# Shaping a minibinder against ribonuclease VapC

The starting design is a helical minibinder of 71 residues, modelled against ribonuclease VapC.

Target sequence: MYLVDTNVISALAPSKRGGDVALIGWLDRASDALFLSTVTAAEVRAGIAKAERERSTTKAERLQAWWQSIEYLYGEKILPFDLCCAHAAGEILDAARAHQPGFADIAIAATAKAHGLTILTRNLRHFAPLGVPVHDPFQSLPG

Starting design: MLNKKEKEKAVAALKKVMRERGVPEKDIEESVRLLGEAGALLSPSETLKLKKRLSKKIGPWFYIHIYFVLN

In silico complex, binder last:
């Protein structure tokens, strides 16, 4: 079962050209095994806020509508950063202290660890030191 | 921004994958037609109902991607 990182989700956003059709097909086939993080929701919201600040109103509206569709379809599978996640985050923070990982990466890794999930991400190097299973779906589709 | 030719190519590629996954041709064609019309004619409430119905026929990521390629 998989936790989809923000950079995989953002590659599917309407501002991107074409999209990866094979990845889209795999995501639909694996839909019962896919989870998202509320950290991704926050990062998408930050992207919407940036578009609004830059006066790209059409872009902001399209991103908002796109993310609302995901929220509607995924619902409870958008996992909150709860107390179990917080305990895992503390362990990861200490174990990976020499690498000074970003807060969002720690939170996503903690959510994956707390729920026993493999992270789907394009940023393998960001998650490799965090001690959780990772896979880049743009290099190969999971198995 | 995708031009008309790029949109047609993207939709054709998505249809091919849906056929390979066993989605009935009727559901593929109906879904693409309705999604191409949705942005011009439907209220936000009607658009959400359409999204729910079509995501069951062709899958949620196919639906999301086709809608935003066309609109």
């Amino acid at each position: 079962m998989y936790l989809v990182d923000t950079n995989v989700i953002s590659a599917l956003a309407p501002s991107k050209r074409g999209g990866d059709v094979a990845l889209i097909g795999w995501l639909d086939r694996a839909s019962d095994a896919l989870f998202l993080s509320t950290v991704t929701a926050a990062e998408v919201r930050a992207g919407i806020a940036k578009a609004e600040r830059e006066r790209s109103t059409t872009k902001a509206e399209r991103l908002q509508a796109w993310w609302q569709s995901i929220e509607y379809l995924y619902g409870e599978k958008i996992l909150p950063f709860d107390l179990c996640c917080a305990h895992a985050a503390g362990e990861i923070l200490d174990a990976a202290r020499a690498h000074q990982p970003g807060f969002a990466d720690i939170a996503i890794a903690a959510t994956a660890k707390a729920h026993g999930l493999t992270i789907l991400t394009r940023n393998l190097r960001h998650f490799a030191p965090l001690g959780v299973p990772v896979h880049d779906p743009f290099q190969s589709l999971p198995g | 921004m995708l031009n008309k030719k790029e949109k047609e190519k993207a939709v054709a590629a998505l249809k091919k994958v849906m056929r390979e996954r066993g989605v009935p041709e009727k559901d593929i064609e109906e879904s693409v037609r309705l999604l191409g019309e949705a942005g011009a004619l439907l209220s936000p409430s009607e658009t959400l109902k359409l999204k729910k119905r079509l995501s069951k026929k062709i899958g949620p990521w196919f639906y999301i991607h086709i809608y935003f390629v066309l609109n």

All structures here are computed, and the effect of each mutation is inferred from those predictions rather than measured.

The binder's fourth helix supplies most of the interface. Its Trp61 lies among the target's Ile9, Leu12, Leu27, Ile70 and Tyr74, and hydrogen-bonds to Tyr74 and, through its backbone, to Asp28. Along the same helix, Phe62 and His65 meet target Ile24, Ile64 meets target Ser69 and Leu73, and Phe68 rests against target Pro14, Ala65 and Trp66. The binder's first helix covers target Val21, while its third reaches target Ser69 and Tyr72.

Each round makes one mutation in the binder and compares the result with the working design, the best version so far.

## Round 1

Q: Is this binder improved by G59N?

A: It appears not; predicted binding worsens sharply. Binder Gly59, in the loop before the fourth helix, only grazes target Asp28. With asparagine there, the binder cannot be placed reliably on the target. Glycine allows backbone angles that other residues find costly, and this turn may need that freedom. Gly59 stays.

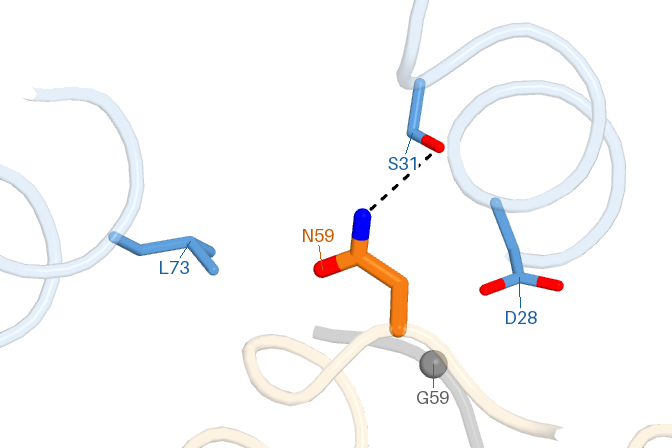
G59N near target Asp28, Ser31 and Leu73, with the old side chain in gray, the new one in orange and target residues in blue. The close-ups each come from a single predicted structure, whose polar contacts are dashed; the text counts only contacts that most of the models share.

## Round 2

Q: Rate Y63F: helps, hurts, or neutral?

A: It is predicted to hurt. Tyr63, in the binder's fourth helix, has no consistent contact with the target, yet removing its hydroxyl leaves the binding position uncertain. The contacts do not explain this, and the mutation is dropped.

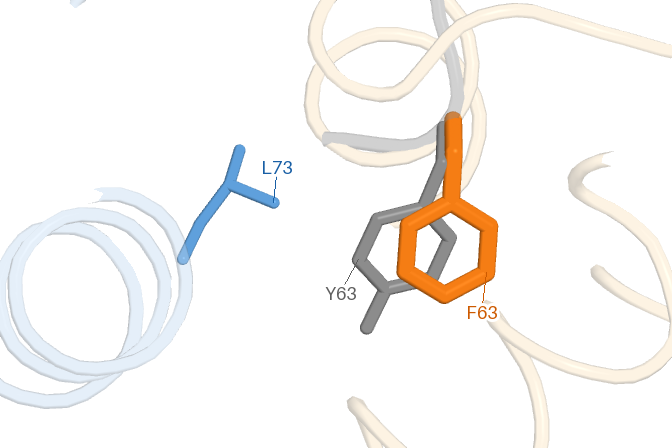
Y63F, shown with target Leu73.

## Round 3

Q: What is your verdict on P60W: a help, a hindrance, or neither?

A: A hindrance, by prediction. Binder Pro60 opens the fourth helix and rests on target Leu73, whereas the tryptophan variant has no dependable placement. Trading a compact, rigid ring for a bulky one may disturb the start of the helix. The starting design remains the working design.

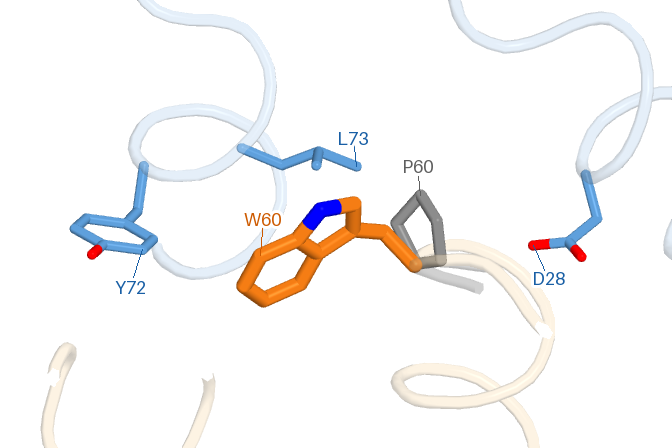
P60W with target Asp28, Tyr72 and Leu73.

## Round 4

Q: Is this binder improved by K51L?

A: It appears so, with a large predicted gain. Lys51, in the binder's third helix, hydrogen-bonds to target Ser69. Leucine gives up that bond and only brushes target Ser69 and Leu73, while neighbouring binder Lys52 now reaches Leu73. This largely nonpolar stretch of the target may prefer leucine to a charge that must shed water to approach. K51L enters the working design.

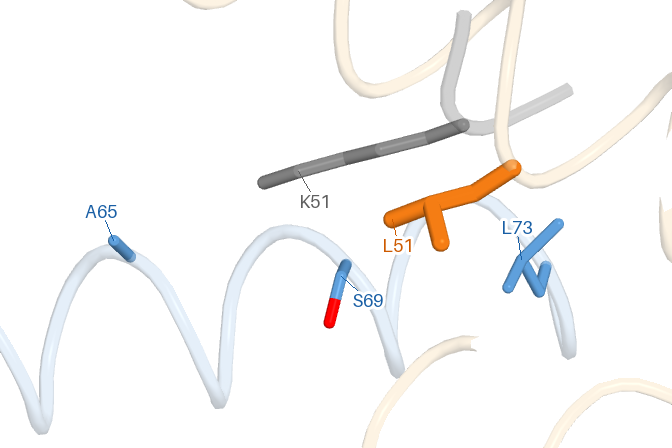
K51L with target Ala65, Ser69 and Leu73.

## Round 5

Q: Rate L14A: helps, hurts, or neutral?

A: Neutral; predicted binding is about the same. Leu14, in the binder's first helix, lies against target Val21 and Ile24, and alanine holds neither contact. Binder Phe62 gains packing with target Val21 and loses it with Asp28, and binder Glu6 loses a salt bridge to target Arg17. The new Phe62 contact may offset the losses. Leu14 stays.

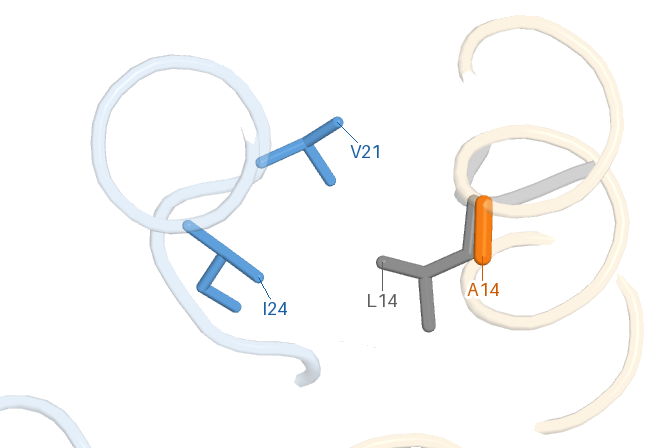
L14A with target Val21 and Ile24.

## Round 6

Q: Is K52M a help, a hindrance, or neither?

A: A hindrance to predicted binding. Lys52, in the binder's third helix, lies along target Tyr72 and Leu73, but methionine finds no lasting contact. Binder Leu48 also parts from target Ser69. Lysine can pack with its carbon chain while keeping its charged tip in water, which may suit this spot. The mutation is set aside.

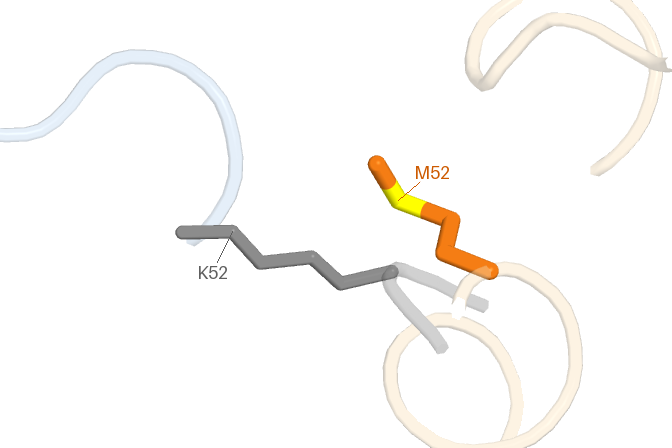
K52M, with the old binder laid onto the new pose and no target residue close enough to draw.

## Round 7

Q: Does L48R improve this binder?

A: It appears not; predicted binding is far worse. In the working design, Leu48 of the binder's third helix sits against target Ser69 and Tyr72. With arginine, no trustworthy arrangement of the complex emerges. A long, charged side chain is probably a poor substitute for leucine's nonpolar packing. Leu48 stays.

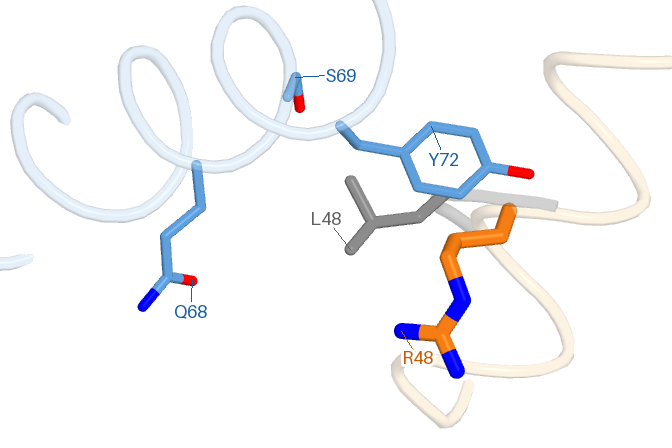
L48R with target Gln68, Ser69 and Tyr72.

## Round 8

Q: Rate P60E: helps, hurts, or neutral?

A: It hurts badly in the prediction. Glutamate keeps proline's contact with target Leu73 and adds a backbone hydrogen bond to target Asp28, which also gains a salt bridge with binder Arg21. However, binder Lys52 leaves target Tyr72 and Leu73, and binder Leu48 leaves target Ser69. Losing proline's rigidity may shift how the binder sits, and an acid near Asp28 may add repulsion. Pro60 stays.

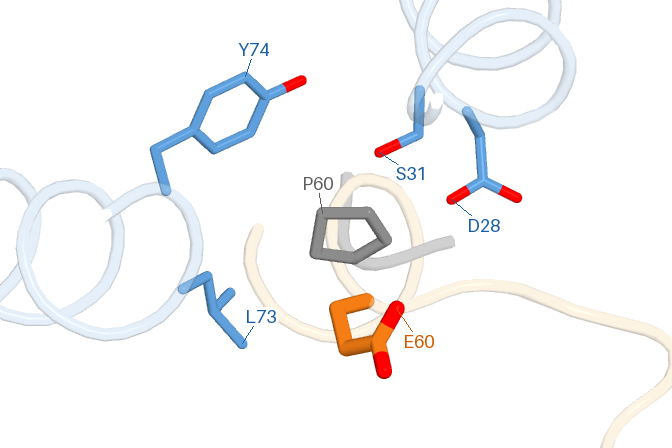
P60E with target Asp28, Ser31, Leu73 and Tyr74.

## Round 9

Q: Could you give me your verdict on A13Y: a help, a hindrance, or neither?

A: A major hindrance, as computed. Ala13, in the binder's first helix, touches target Val21, and so does tyrosine. The large ring wins no new partner and may be hard to accommodate, though the contacts alone do not account for the drop. Alanine is retained.

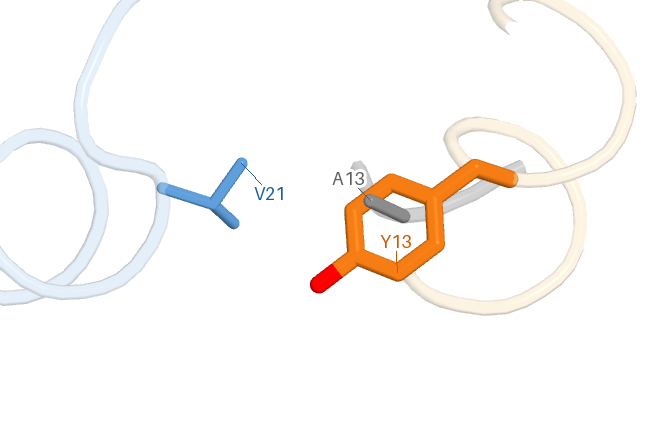
A13Y with target Val21.

## Round 10

Q: Is this binder improved by P60L?

A: It appears not; modelled binding falls steeply. Leucine keeps the contact with target Leu73, reaches target Tyr74 and makes a backbone hydrogen bond to target Asp28, so added contacts are no guarantee of a better design. With aromatic, acidic and aliphatic replacements all faring worse, proline's constraint on the backbone is probably what matters. Pro60 stays.

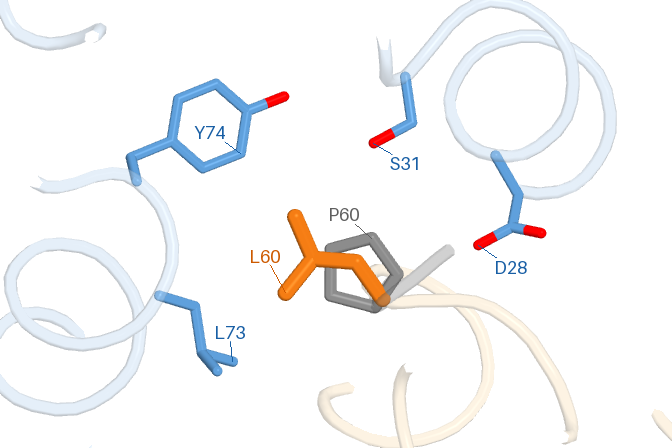
P60L with target Asp28, Ser31, Leu73 and Tyr74.

## Round 11

Q: Rate L48E: helps, hurts, or neutral?

A: It is predicted to hurt a great deal. Binder Leu48 rests on target Ser69 and Tyr72, while the glutamate variant cannot be positioned with any certainty. Charges of both signs do poorly here, which suggests a need for nonpolar surface. The working design is unchanged.

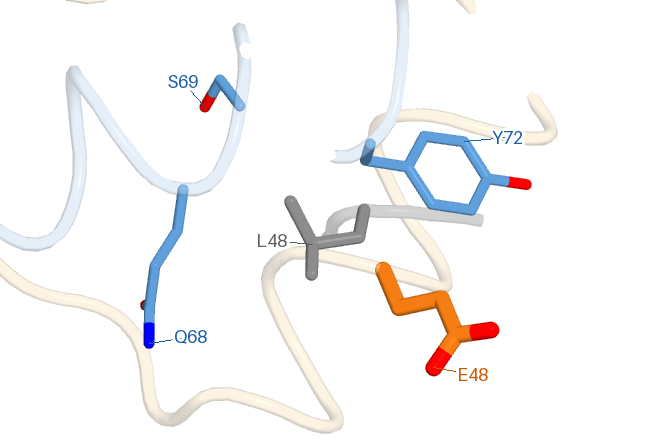
L48E with target Gln68, Ser69 and Tyr72.

## Round 12

Q: What is your verdict on R21T: a help, a hindrance, or neither?

A: A help, by prediction. Arg21, in the binder's first helix, lies against target Arg29, bringing two positive charges together. Threonine keeps the contact and adds a hydrogen bond to Arg29, plausibly relieving repulsion. Binder Leu51 also settles onto target Leu73, binder Trp61 reaches target Trp66, and the backbones of binder Gly59 and target Asp28 form a hydrogen bond. R21T joins K51L in the working design.

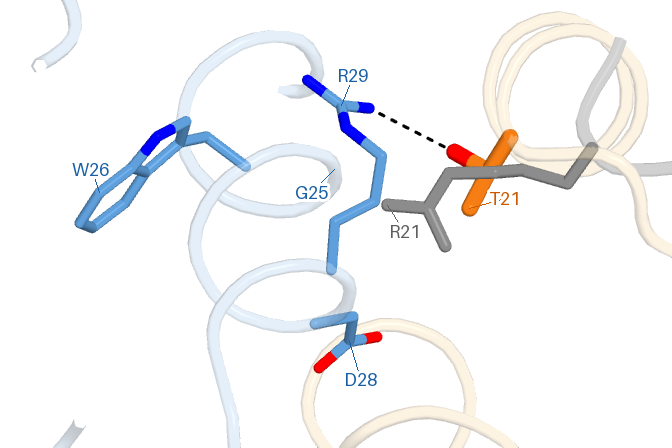
R21T with target Gly25, Trp26, Asp28 and Arg29.

## Round 13

Q: Does F62M improve this binder?

A: It appears not; predicted binding is much worse. Phe62, in the binder's fourth helix, covers target Ile24, Gly25 and Asp28. Methionine retains the backbone hydrogen bond to Asp28 but packs only against Ile24. Binder Thr21 also loses its hold on target Arg29, although binder Leu51 gains contact with target Ser69 and Tyr72. In this design, the flat ring may help steady the region around target Gly25. Phe62 stays.

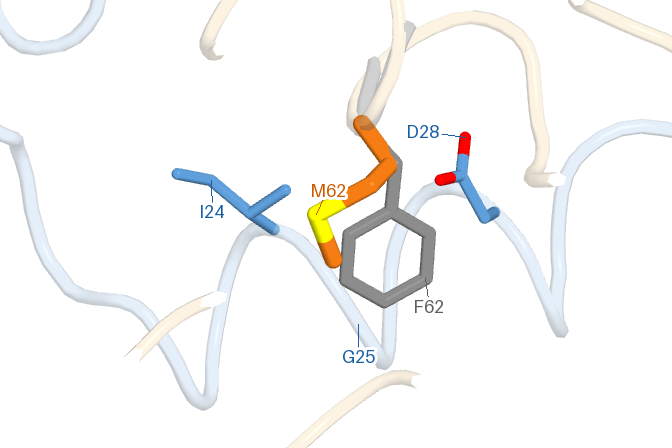
F62M with target Ile24, Gly25 and Asp28.

## Round 14

Q: Rate Y63V: helps, hurts, or neutral?

A: It helps predicted binding. Neither tyrosine nor valine at binder position 63 touches the target consistently, so the effect is probably indirect. Binder Pro60 gains contact with target Ser31, and binder Ile64 with target Ile70, while the hydrogen bonds and the Leu51 packing gained in round 12 lapse. A smaller side chain may let the fourth helix settle differently, an option that the still bulky Y63F would not offer. Y63V is carried forward.

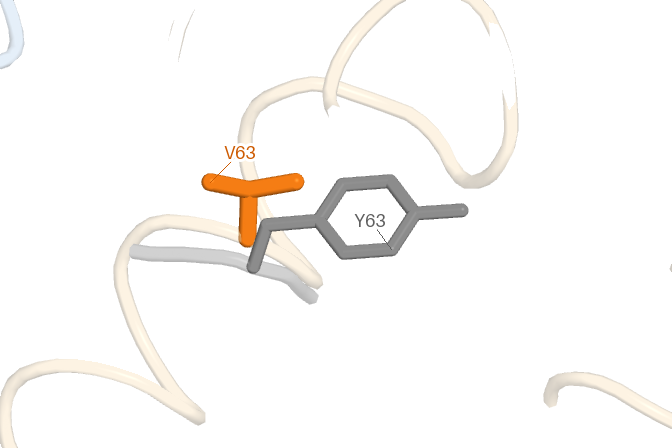
Y63V, with no target residue close enough to draw.

## Round 15

Q: With Val63 in the binder, is F62M a help, a hindrance, or neither?

A: Neither, really, in the prediction. Methionine again keeps target Ile24 and the backbone bond to target Asp28, giving up the ring's other packing. Binder Leu14 loses target Ile24, and binder Thr21 loses target Arg29. The contacts do not explain the contrast with round 13, but the ring's value seems to depend on the surrounding sequence. Phe62 is retained.

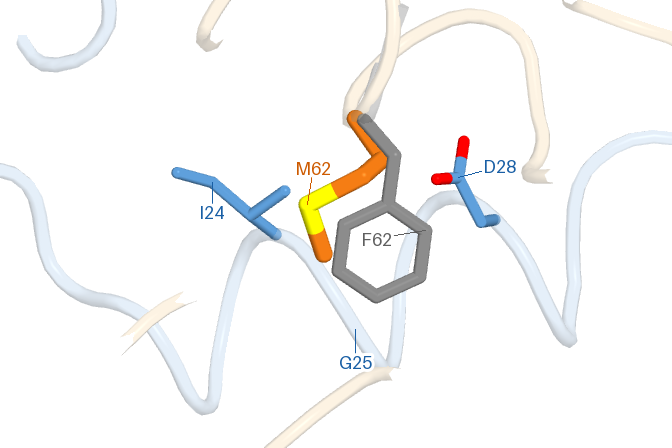
F62M with target Ile24, Gly25 and Asp28.

## Round 16

Q: Is this binder improved by L48I?

A: It appears not; predicted binding worsens. Isoleucine meets target Ser69 and Tyr72 just as leucine does, so the contacts offer no explanation. It branches closer to the backbone, which may suit the helix or the local fit less well. Leu48 stays.

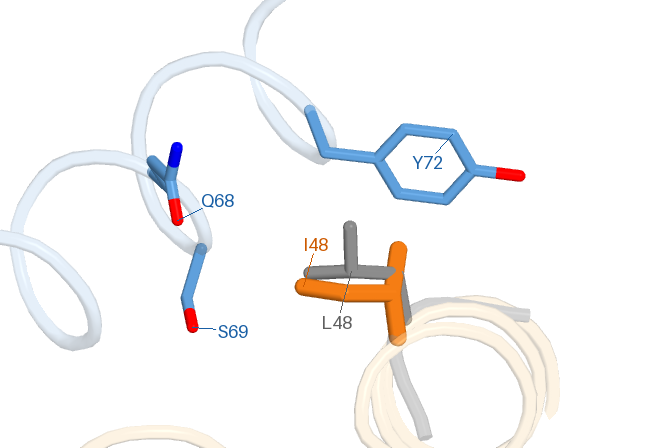
L48I with target Gln68, Ser69 and Tyr72.

## Round 17

Q: Rate L48E in the present working design: helps, hurts, or neutral?

A: It hurts predicted binding, though less severely than in round 11. Glutamate keeps contact with target Tyr72 but loses target Ser69, while binder Pro60 picks up target Leu73. A charged group again seems unable to replace leucine's packing. The mutation is dropped.

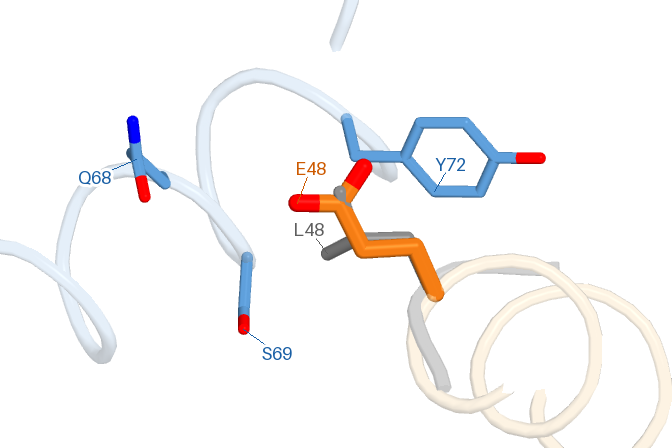
L48E with target Gln68, Ser69 and Tyr72.

## Round 18

Q: With Thr21 and Val63 in the binder, is L14A a help, a hindrance, or neither?

A: A help, as computed. Binder Leu14 touches target Val21 and Ile24, whereas alanine only skims Val21. As in round 5, binder Phe62 trades packing against target Asp28 for Val21, but this time no salt bridge is lost. The small side chain may leave room for the ring at less cost elsewhere. L14A is kept.

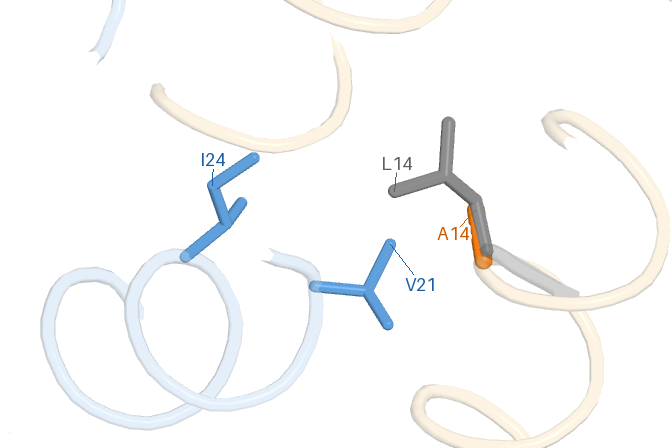
L14A with target Val21 and Ile24.

## The final design and what the target wants

The best design overall carries L14A, R21T, K51L and Y63V. It is predicted to bind far better than the start, and its interface is modelled with confidence.

Final design: MLNKKEKEKAVAAAKKVMRETGVPEKDIEESVRLLGEAGALLSPSETLKLLKRLSKKIGPWFVIHIYFVLN

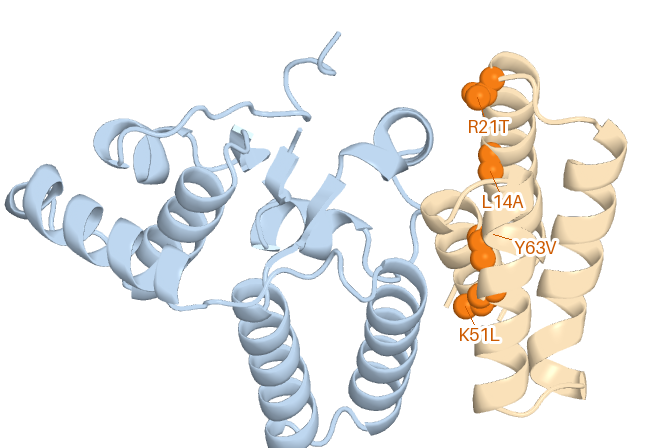
The whole final complex, with the target in pale blue, the binder in pale orange and the side chains that differ from the start as orange spheres.

The predictions favor an interface built on the binder's fourth helix: Trp61 in the target's hydrophobic pocket, Phe62 across target Val21, Ile24 and Gly25, Ile64 against target Ile70 and Leu73, His65 bonded to the backbone of target Gly18, and Phe68 on target Pro14 and Trp66. Of these binder positions only 62 is varied, and methionine there is at best neutral; the case for the others rests on their contacts.

Around that core, the predictions favor binder Leu48 and Lys52 against target Tyr72, leucine over lysine at binder position 51, and uncharged threonine at position 21, opposite target Arg29. They prefer small side chains at binder positions 13 and 63, and at 14 once Thr21 and Val63 are present, with Gly59 and Pro60 leading into the fourth helix.

They argue against charge or isoleucine at binder position 48, methionine at 52, a positive charge facing target Arg29, a bulky ring at 13, and replacing the glycine or proline of the turn. They also favor judging each mutation in its own background, since the same change can have different predicted effects as the rest of the binder changes.